# Fitting a helical minibinder to an IS200-like transposase

The site on this target, a transposase IS200-like domain-containing protein from Bacillaceae, posed a problem of mixed chemistry. Its helices presented the aromatic rings of Y112 and Y119 among the acidic E111, E115 and E126, while its strands and loops carried the basic R19, R23 and K105 and a nonpolar stretch from L106 to A109. A binder had to cover greasy surface without stranding polar groups away from water.

Target sequence: MARKLRPWYPGAIYHITARGNRRAPIFLGTHDYLRYLKILEDVRETYPFILHSYCLMTNHLHLQLETSEHHIQEIMKTIHSRYAKYLNLRLEVDGHVFQGRYGAKLILADEYFLEVSRYIHRNPLEANMVKNPADYPWSSYSSYVHQSKNPHIDQTKTLSYFSEPAHIKYREFVEEEVEAN

Starting minibinder, 66 residues: DRARFRRMIRRLFRAAREAEDDDERFERVSAVFDIVEAIQLGDPRFSVEDVERMLDGLEEERRRRR

Backbone model:
């Protein structure tokens, strides 16, 4: 069966995933992470979107992305083709950086929006890369915790689900350990 | 029910994270996202009840192995 078209409409919110071909790293040094984030900004100027959360792991990535007037396919193909071109040139190789196309899963329910946000921000902790998720430099989580400026994200929707002080309550939501067997 | 749906999602993520290696974990988490998307879109093959029954079985099996 041919790949099914993703539902899209203006304002649709997605959990976006991608990973390296044969699970190879897609970020090899600090400048690779910075280049991906720069490409996000450049593409947003042409194809506006809102990013609620992100996590750039060594060999895969997660975005929580809200579209507006442009199809998710236009946005993501442009981002990933530019990053792949950059990385291939940097490494002096040819071929596919990413394994297949990006994954995009629709987020409709508010509860799922929050659980995706928590999942994305906990990724470095669950992978044993940090002991505190706010210590990982390549996710949006530290910006939420410290209420620091991060030009890549808009915190408004995520924090709107919490009463004041919202950033503290969001931190508690993300960091709670309620997963007993 | 909203609380039930949220609990199901958290149980799915917990089960996926119990995979022994990172690549298997990534695949299981991807399957979680597929399941939740299917439920949200009304796919008749996926219900909260059916997923909960599967999770009940997985969690019972895990308790027996302790």
């Amino acid at each position: 069966m041919a790949r099914k078209l993703r539902p899209w409409y203006p304002g649709a919110i997605y959990h976006i995933t991608a990973r390296g071909n044969r699970r190879a790293p897609i970020f090899l040094g600090t400048h690779d992470y910075l280049r991906y984030l720069k490409i996000l900004e450049d593409v947003r100027e042409t194809y506006p979107f809102i990013l609620h959360s992100y996590c750039l792991m060594t060999n895969h990535l997660h975005l929580q992305l809200e579209t507006s007037e442009h199809h998710i396919q236009e946005i993501m193909k442009t981002i990933h083709s530019r990053y792949a071109k950059y990385l291939n040139l940097r490494l002096e190789v040819d071929g596919h950086v990413f394994q297949g196309r990006y994954g995009a899963k629709l987020i409709l329910a508010d509860e799922y929006f929050l659980e995706v946000s928590r999942y994305i921000h906990r990724n470095p902790l669950e992978a044993n890369m940090v002991k505190n998720p706010a210590d990982y430099p390549w996710s949006s989580y530290s910006s939420y915790v410290h209420q620091s400026k991060n030009p890549h994200i808009d915190q408004t929707k995520t924090l709107s689900y919490f009463s004041e002080p919202a950033h503290i309550k969001y931190r508690e939501f993300v960091e709670e350990e309620v997963e007993a067997n | 029910d909203r609380a039930r749906f949220r609990r199901m999602i958290r149980r799915l993520f917990r089960a996926a994270r119990e995979a022994e290696d990172d690549d298997e974990r990534f695949e299981r988490v991807s399957a979680v996202f597929d399941i939740v998307e299917a439920i949200q879109l009304g796919d008749p093959r996926f219900s909260v009840e059916d997923v909960e029954r599967m999770l009940d079985g997985l969690e019972e099996e895990r308790r027996r192995r302790r």

All structures and outcomes here were computed by structure prediction, and none was measured. In each trial, a script made one swap in the working design, meaning the best design up to that point.

## Trial 1: E27N

With E27N, the modelled complex seemed about as tightly bound as before. In the binder's second helix, E27 had formed a salt bridge with target R19, which the shorter, neutral asparagine only grazed. Binder E37 meanwhile gained a salt bridge with target R6, so the lost pairing may have been either minor or offset. The starting sequence remained the working design.

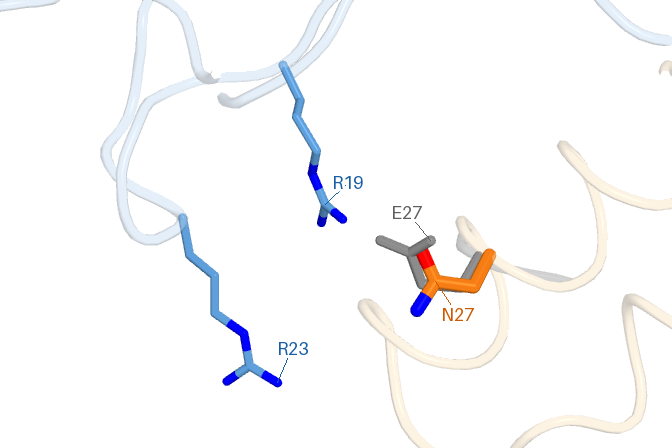
Close-up of E27N, with the old side chain in gray, the new one in orange, and target R19 and R23 in blue. In every panel, a dashed line is a polar contact in that particular model; the text goes by what most predictions agree on, which may be fewer bonds.

## Trial 2: A31R

The call for A31R was that predicted binding went up. Neither alanine nor arginine at this second-helix position kept a steady hold on the target, so direct contact did not explain the gain. Elsewhere, binder R2 paired with target D110, binder D22 met target A127, and binder D23 exchanged its salt bridge with target R23 for a backbone hydrogen bond to target R19. A31R was carried forward.

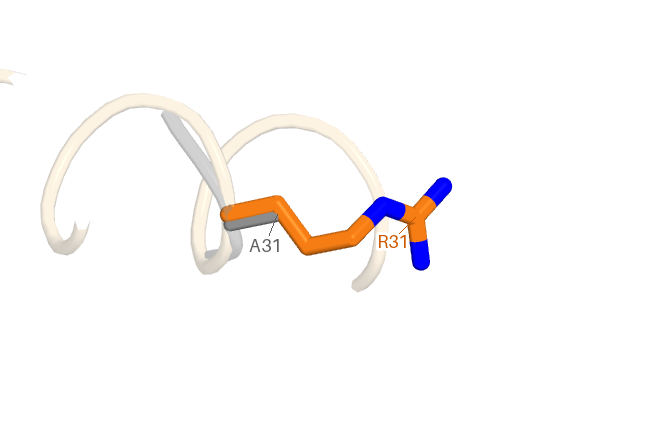
Close-up of A31R, with no target residue near enough to be drawn.

## Trial 3: R17K

Swapping in R17K left a weaker predicted binder. R17, in the binder's first helix, had both rested against target E126 and formed a salt bridge with it. Lysine kept the bridge and avoided the like charge of target R118, but lost the packing. Arginine's broad, flat guanidinium group may therefore have supplied something beyond charge, and it stayed.

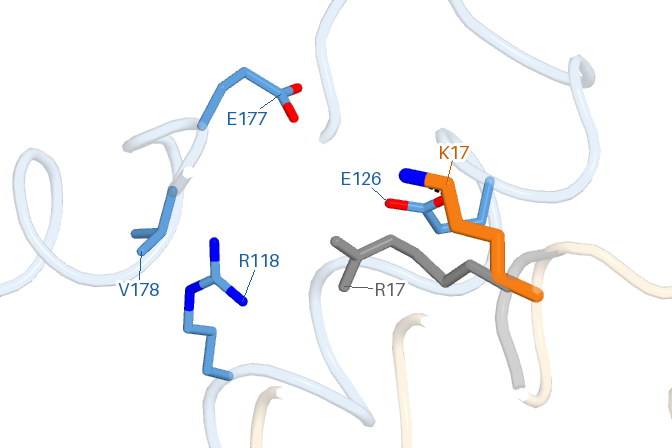
Close-up of R17K with target R118, E126, E177 and V178.

## Trial 4: Q40A

Against the working design, the Q40A variant was predicted to bind far more weakly. From the second helix, binder Q40 had hydrogen-bonded to the backbone of target L106, L108 and A109 while lying against L108 and Y112. Alanine retained only the contact with L108. A glutamine amide can both donate and accept hydrogen bonds, which probably suited this stretch of backbone. The swap was dropped.

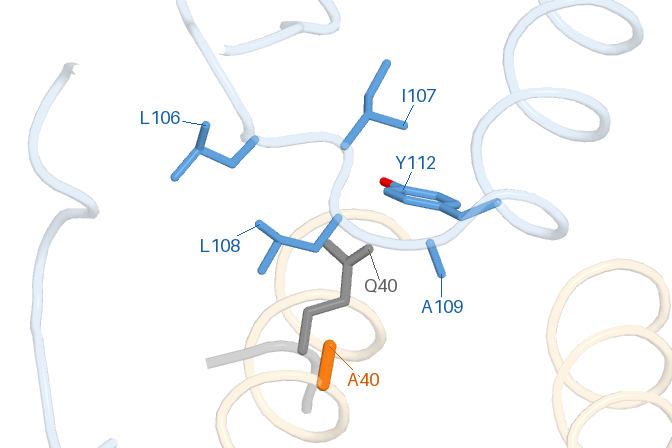
Close-up of Q40A with target L106, I107, L108, A109 and Y112.

## Trial 5: E37I

For predicted binding to the target, E37I was harmful. Binder E37, about a turn from Q40, had leaned on target K105 and hydrogen-bonded to the backbone of target L106. Isoleucine still touched K105, but its hydrocarbon side chain could not make the bond, and the binder shifted on the target. The carboxylate had plausibly helped locate the second helix, and E37 was retained.

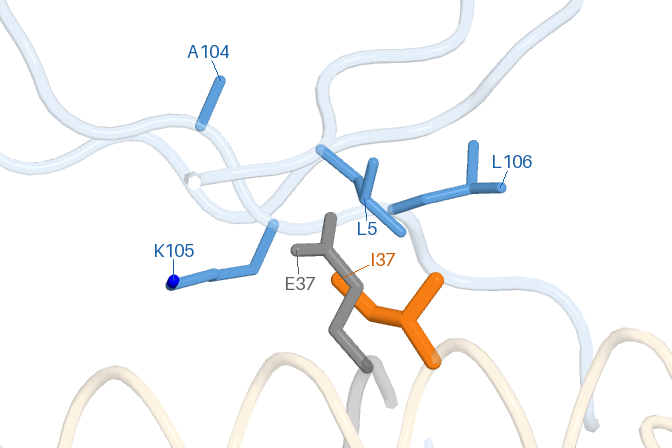
Close-up of E37I with target L5, A104, K105 and L106.

## Trial 6: Q40F

The computed verdict on Q40F was a severely impaired binder. Phenylalanine lay against target L108, A109 and Y112, yet made none of glutamine's hydrogen bonds to the backbone. Nonpolar bulk apparently could not replace them, perhaps because covering backbone polar groups without offering partners is costly. The working design was unchanged.

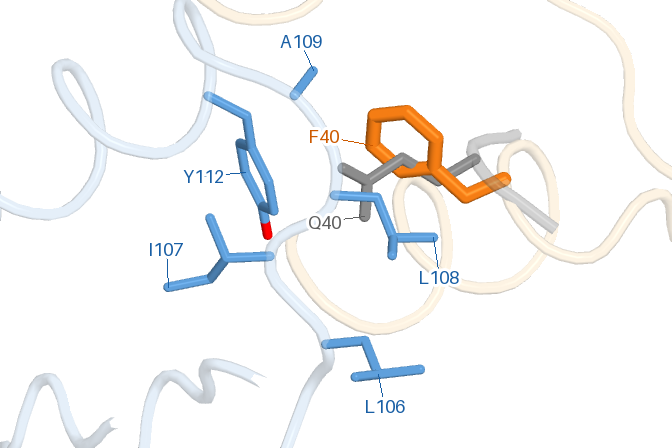
Close-up of Q40F with target L106, I107, L108, A109 and Y112.

## Trial 7: E37K

With E37K, the modelled complex seemed far more loosely bound. Lysine lost glutamate's contacts with target K105 and L106 and found no lasting replacement. The binder moved, and its R17 gave up the salt bridge with target E126 and met target Y119 instead. Repulsion from K105 was a likely addition to the cost of the missing hydrogen bond. The swap was discarded.

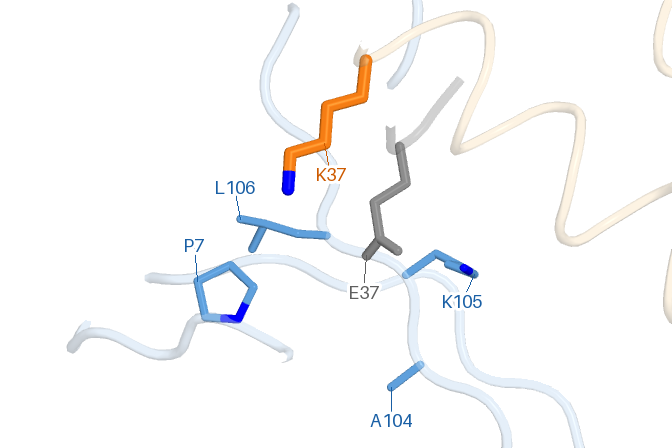
Close-up of E37K with target P7, A104, K105 and L106.

## Trial 8: F5H

For F5H, the prediction was that binding went down. In the first helix, binder F5 had covered the methyl group of target A109. Histidine instead touched target E111 and Y112 and hydrogen-bonded to the tyrosine. The new bond apparently did not make up for the nonpolar contact and others lost farther away, including binder F26 on target T17. F5 stayed.

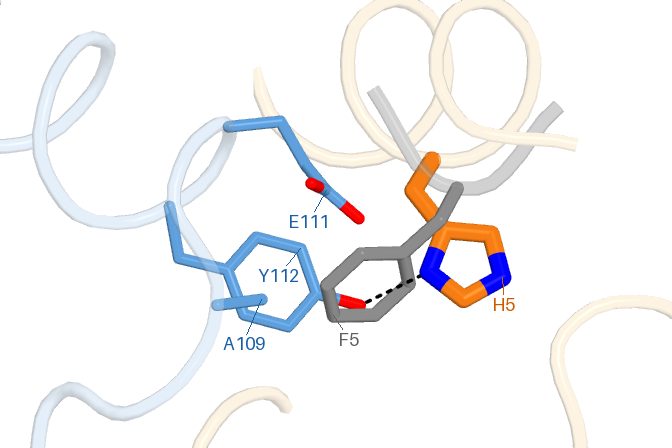
Close-up of F5H with target A109, E111 and Y112.

## Trial 9: R2N

Once R2N was swapped in, the binder ended up weaker in the prediction. Near the start of the first helix, R2 had formed salt bridges with target D110 and E111. Asparagine remained against E111 but made neither bridge, suggesting that this acidic patch preferred a long, positive neighbor. The working design kept R2.

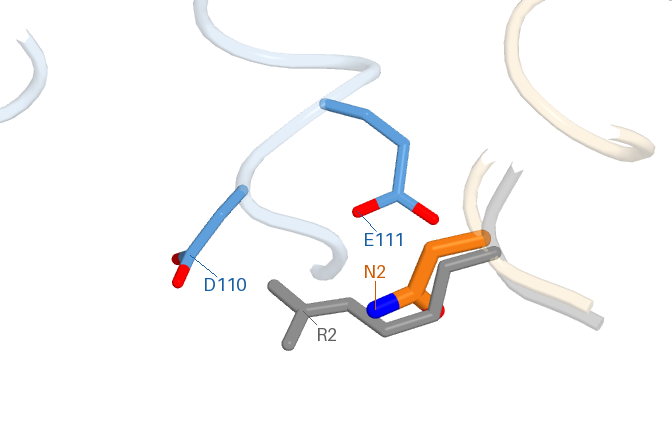
Close-up of R2N with target D110 and E111.

## Trial 10: Q40I

Set beside the working design, the Q40I variant bound far more weakly in the model. Isoleucine preserved the packing against target L108 and Y112, and the only contacts lost were the hydrogen bonds to the target backbone. Together with alanine and phenylalanine, it pointed strongly to the amide as the valuable part of binder Q40, which was retained.

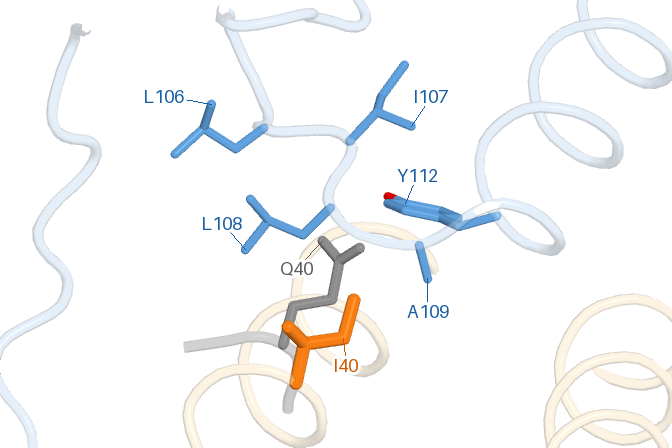
Close-up of Q40I with target L106, I107, L108, A109 and Y112.

## Trial 11: E37Q

E37Q was detrimental to computed binding. Glutamine kept both the contact with target K105 and the hydrogen bond to the target L106 backbone, so the contacts alone gave no explanation. Like isoleucine and lysine, however, it removed a negative charge beside K105, and general electrostatic attraction may have been what all three lacked. Binder E37 stayed.

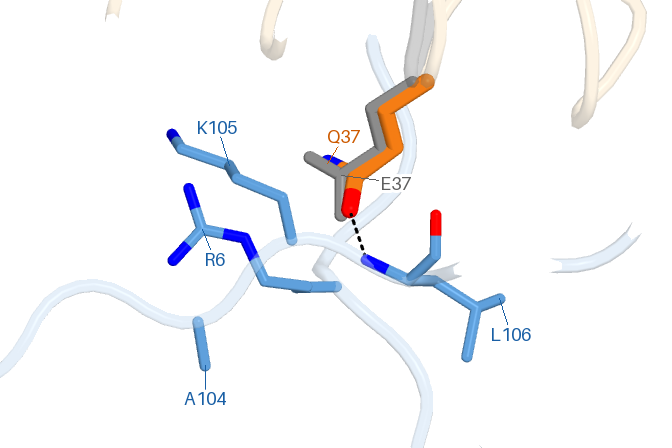
Close-up of E37Q with target R6, A104, K105 and L106.

## Trial 12: F26D

The predicted verdict for F26D was an impaired binder. Early in the second helix, binder F26 had spread its ring across the target's strand residues T17, R19, H60 and H62. Aspartate traded that packing for salt bridges with target R19 and R23. Charged groups pay heavily to shed water, which may be why the new pairs were worth less than the ring. The swap was not adopted.

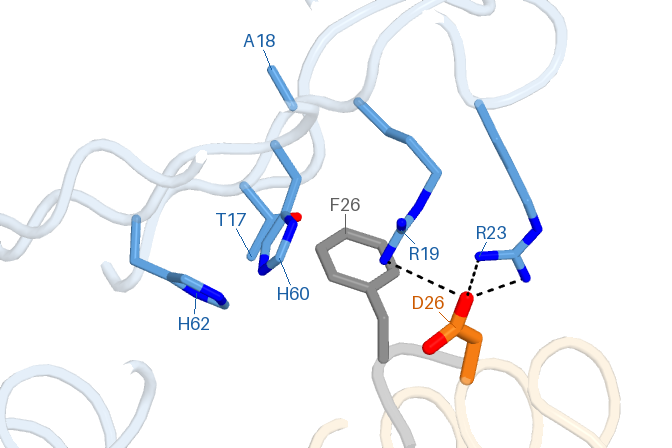
Close-up of F26D with target T17, A18, R19, R23, H60 and H62.

## Trial 13: V36L

With V36L, the predicted complex seemed more loosely bound. Both valine and leucine at this second-helix position sat against target Y112, but the first helix lost packing between binder R2 and target E111 and between binder F5 and target A109. Leucine's shape may have nudged its neighbors, although the local contact did not reveal a cause. The swap was set aside.

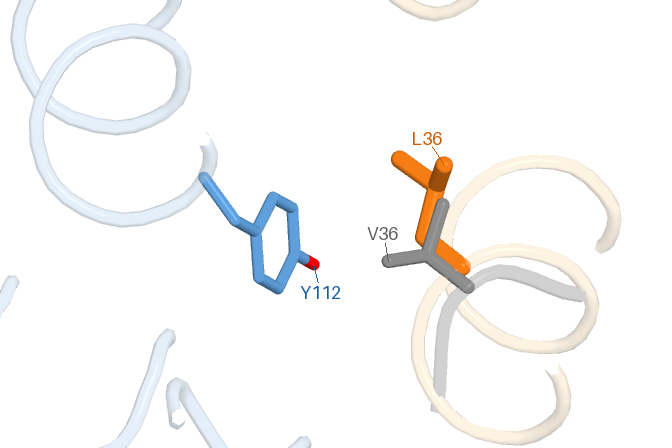
Close-up of V36L with target Y112.

## Trial 14: F33S

The call on F33S was a rise in predicted binding. In the middle of the second helix, binder F33 had touched target H15, K105, Y112 and Y119. Serine kept the K105 contact and hydrogen-bonded to Y112, while binder F13 newly reached that same tyrosine. Despite its many contacts, the large ring may have crowded the interface. F33S joined A31R in the working design.

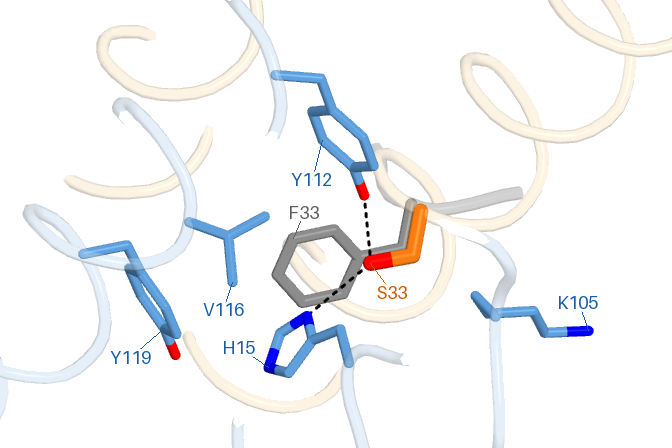
Close-up of F33S with target H15, K105, Y112, V116 and Y119.

## Trial 15: V36M

Swapping in V36M produced a stronger predicted binder. Methionine rested on target Y112 as valine had, while binder I9 gained contact with target E111 and binder F13 with target V116. The hydrogen bond from binder S33 to Y112 disappeared. A flexible, unbranched chain may have fitted better than valine or leucine, though leucine had been tried only with F33 present. V36M was carried forward.

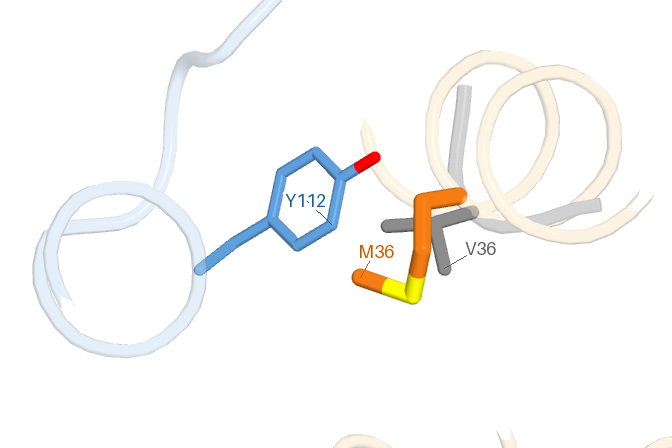
Close-up of V36M with target Y112.

## Trial 16: R2K

The R2K variant and the working design were predicted to bind about equally. By now binder R2 bridged only to target E111, and lysine merely brushed that residue. Binder R17 also lost its bridge to target E126. Since neutral asparagine had done harm in an earlier design, positive charge near the acidic patch may have mattered more than a particular pairing. R2 stayed.

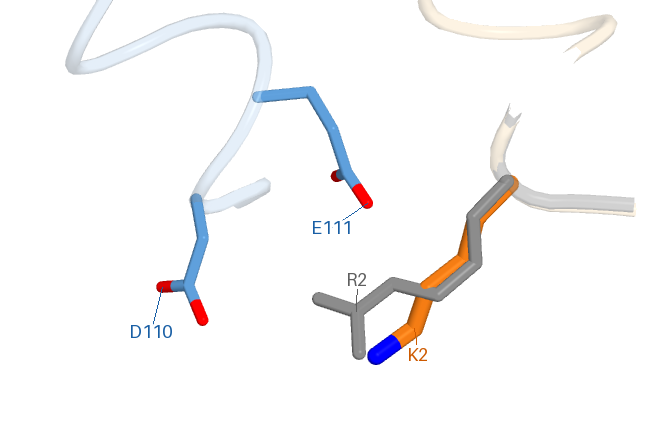
Close-up of R2K with target D110 and E111.

## Trial 17: R25K

For modelled binding, R25K was harmful. From the second helix, binder R25 had lain against target E126 and donated a hydrogen bond to its backbone, whereas lysine made no persistent contact. Because the charge was unchanged, arginine's reach and hydrogen-bonding geometry were the likely difference. The working design kept R25.

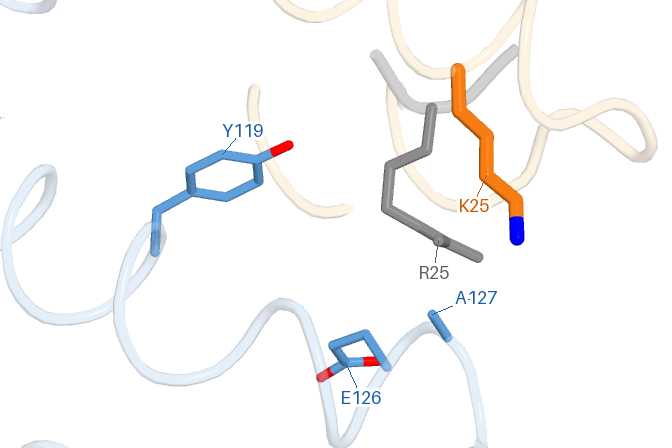
Close-up of R25K with target Y119, E126 and A127.

## Trial 18: S33F

The computed verdict on S33F was a greatly impaired binder. Serine had touched only target K105, and the restored ring added target H15 and Y119. However, binder I9 lost contact with target E111, and binder F13 with target Y112 and E115. This supported the inference that bulk at position 33 hindered the first helix, perhaps more so with binder M36 nearby. S33 was retained.

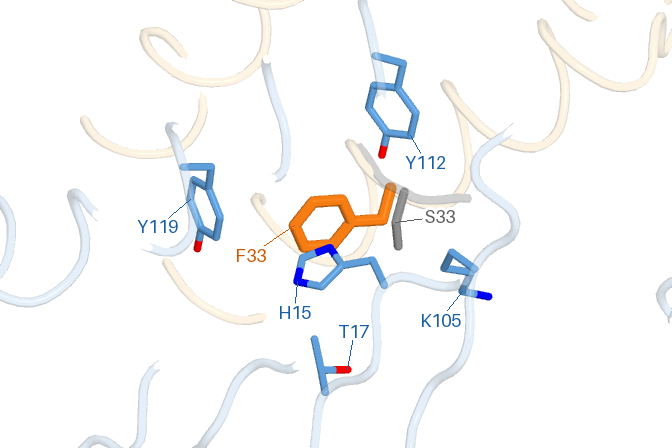
Close-up of S33F with target H15, T17, K105, Y112 and Y119.

## The resulting design

The best design combined A31R, F33S and V36M. It was predicted to bind far better than the start, and its interface was modelled with confidence.

Final sequence: DRARFRRMIRRLFRAAREAEDDDERFERVSRVSDIMEAIQLGDPRFSVEDVERMLDGLEEERRRRR

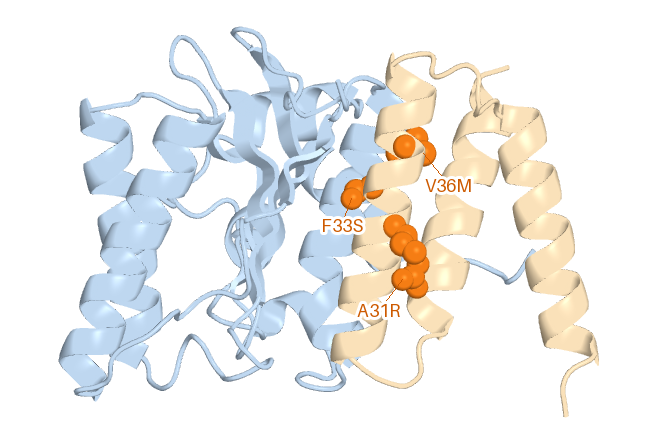
The whole final complex, with the target in pale blue, the binder in pale orange, and the side chains changed by A31R, F33S and V36M as orange spheres.

## What this target wanted from a binder

The predictions most consistently favored polar side chains that reached the target's backbone from L106 to A109. Binder position 40 called for glutamine, and nonpolar replacements were very costly whatever their size. Position 37 called for glutamate, offering a hydrogen-bond acceptor to target L106 and a negative charge beside target K105. Reversing that charge was especially unfavorable.

Around target Y112, the predictions favored fit over bulk: a small serine at binder position 33 and methionine at 36, with binder I9 and F13 settled along the target helix. Phenylalanine was preferred to the polar alternatives tried at binder position 5, against target A109, and at 26, across the target's strands.

Arginine was favored over lysine at binder positions 17 and 25, both facing target E126, and over alanine at 31, for reasons the contacts left unclear. Binder position 2 accepted either positive residue, and 27 tolerated asparagine. The swaps to avoid, according to these predictions, were those that gave up hydrogen bonds to the target backbone, put a large ring at position 33, or traded the aromatic packing at 5 and 26 for new polar contacts.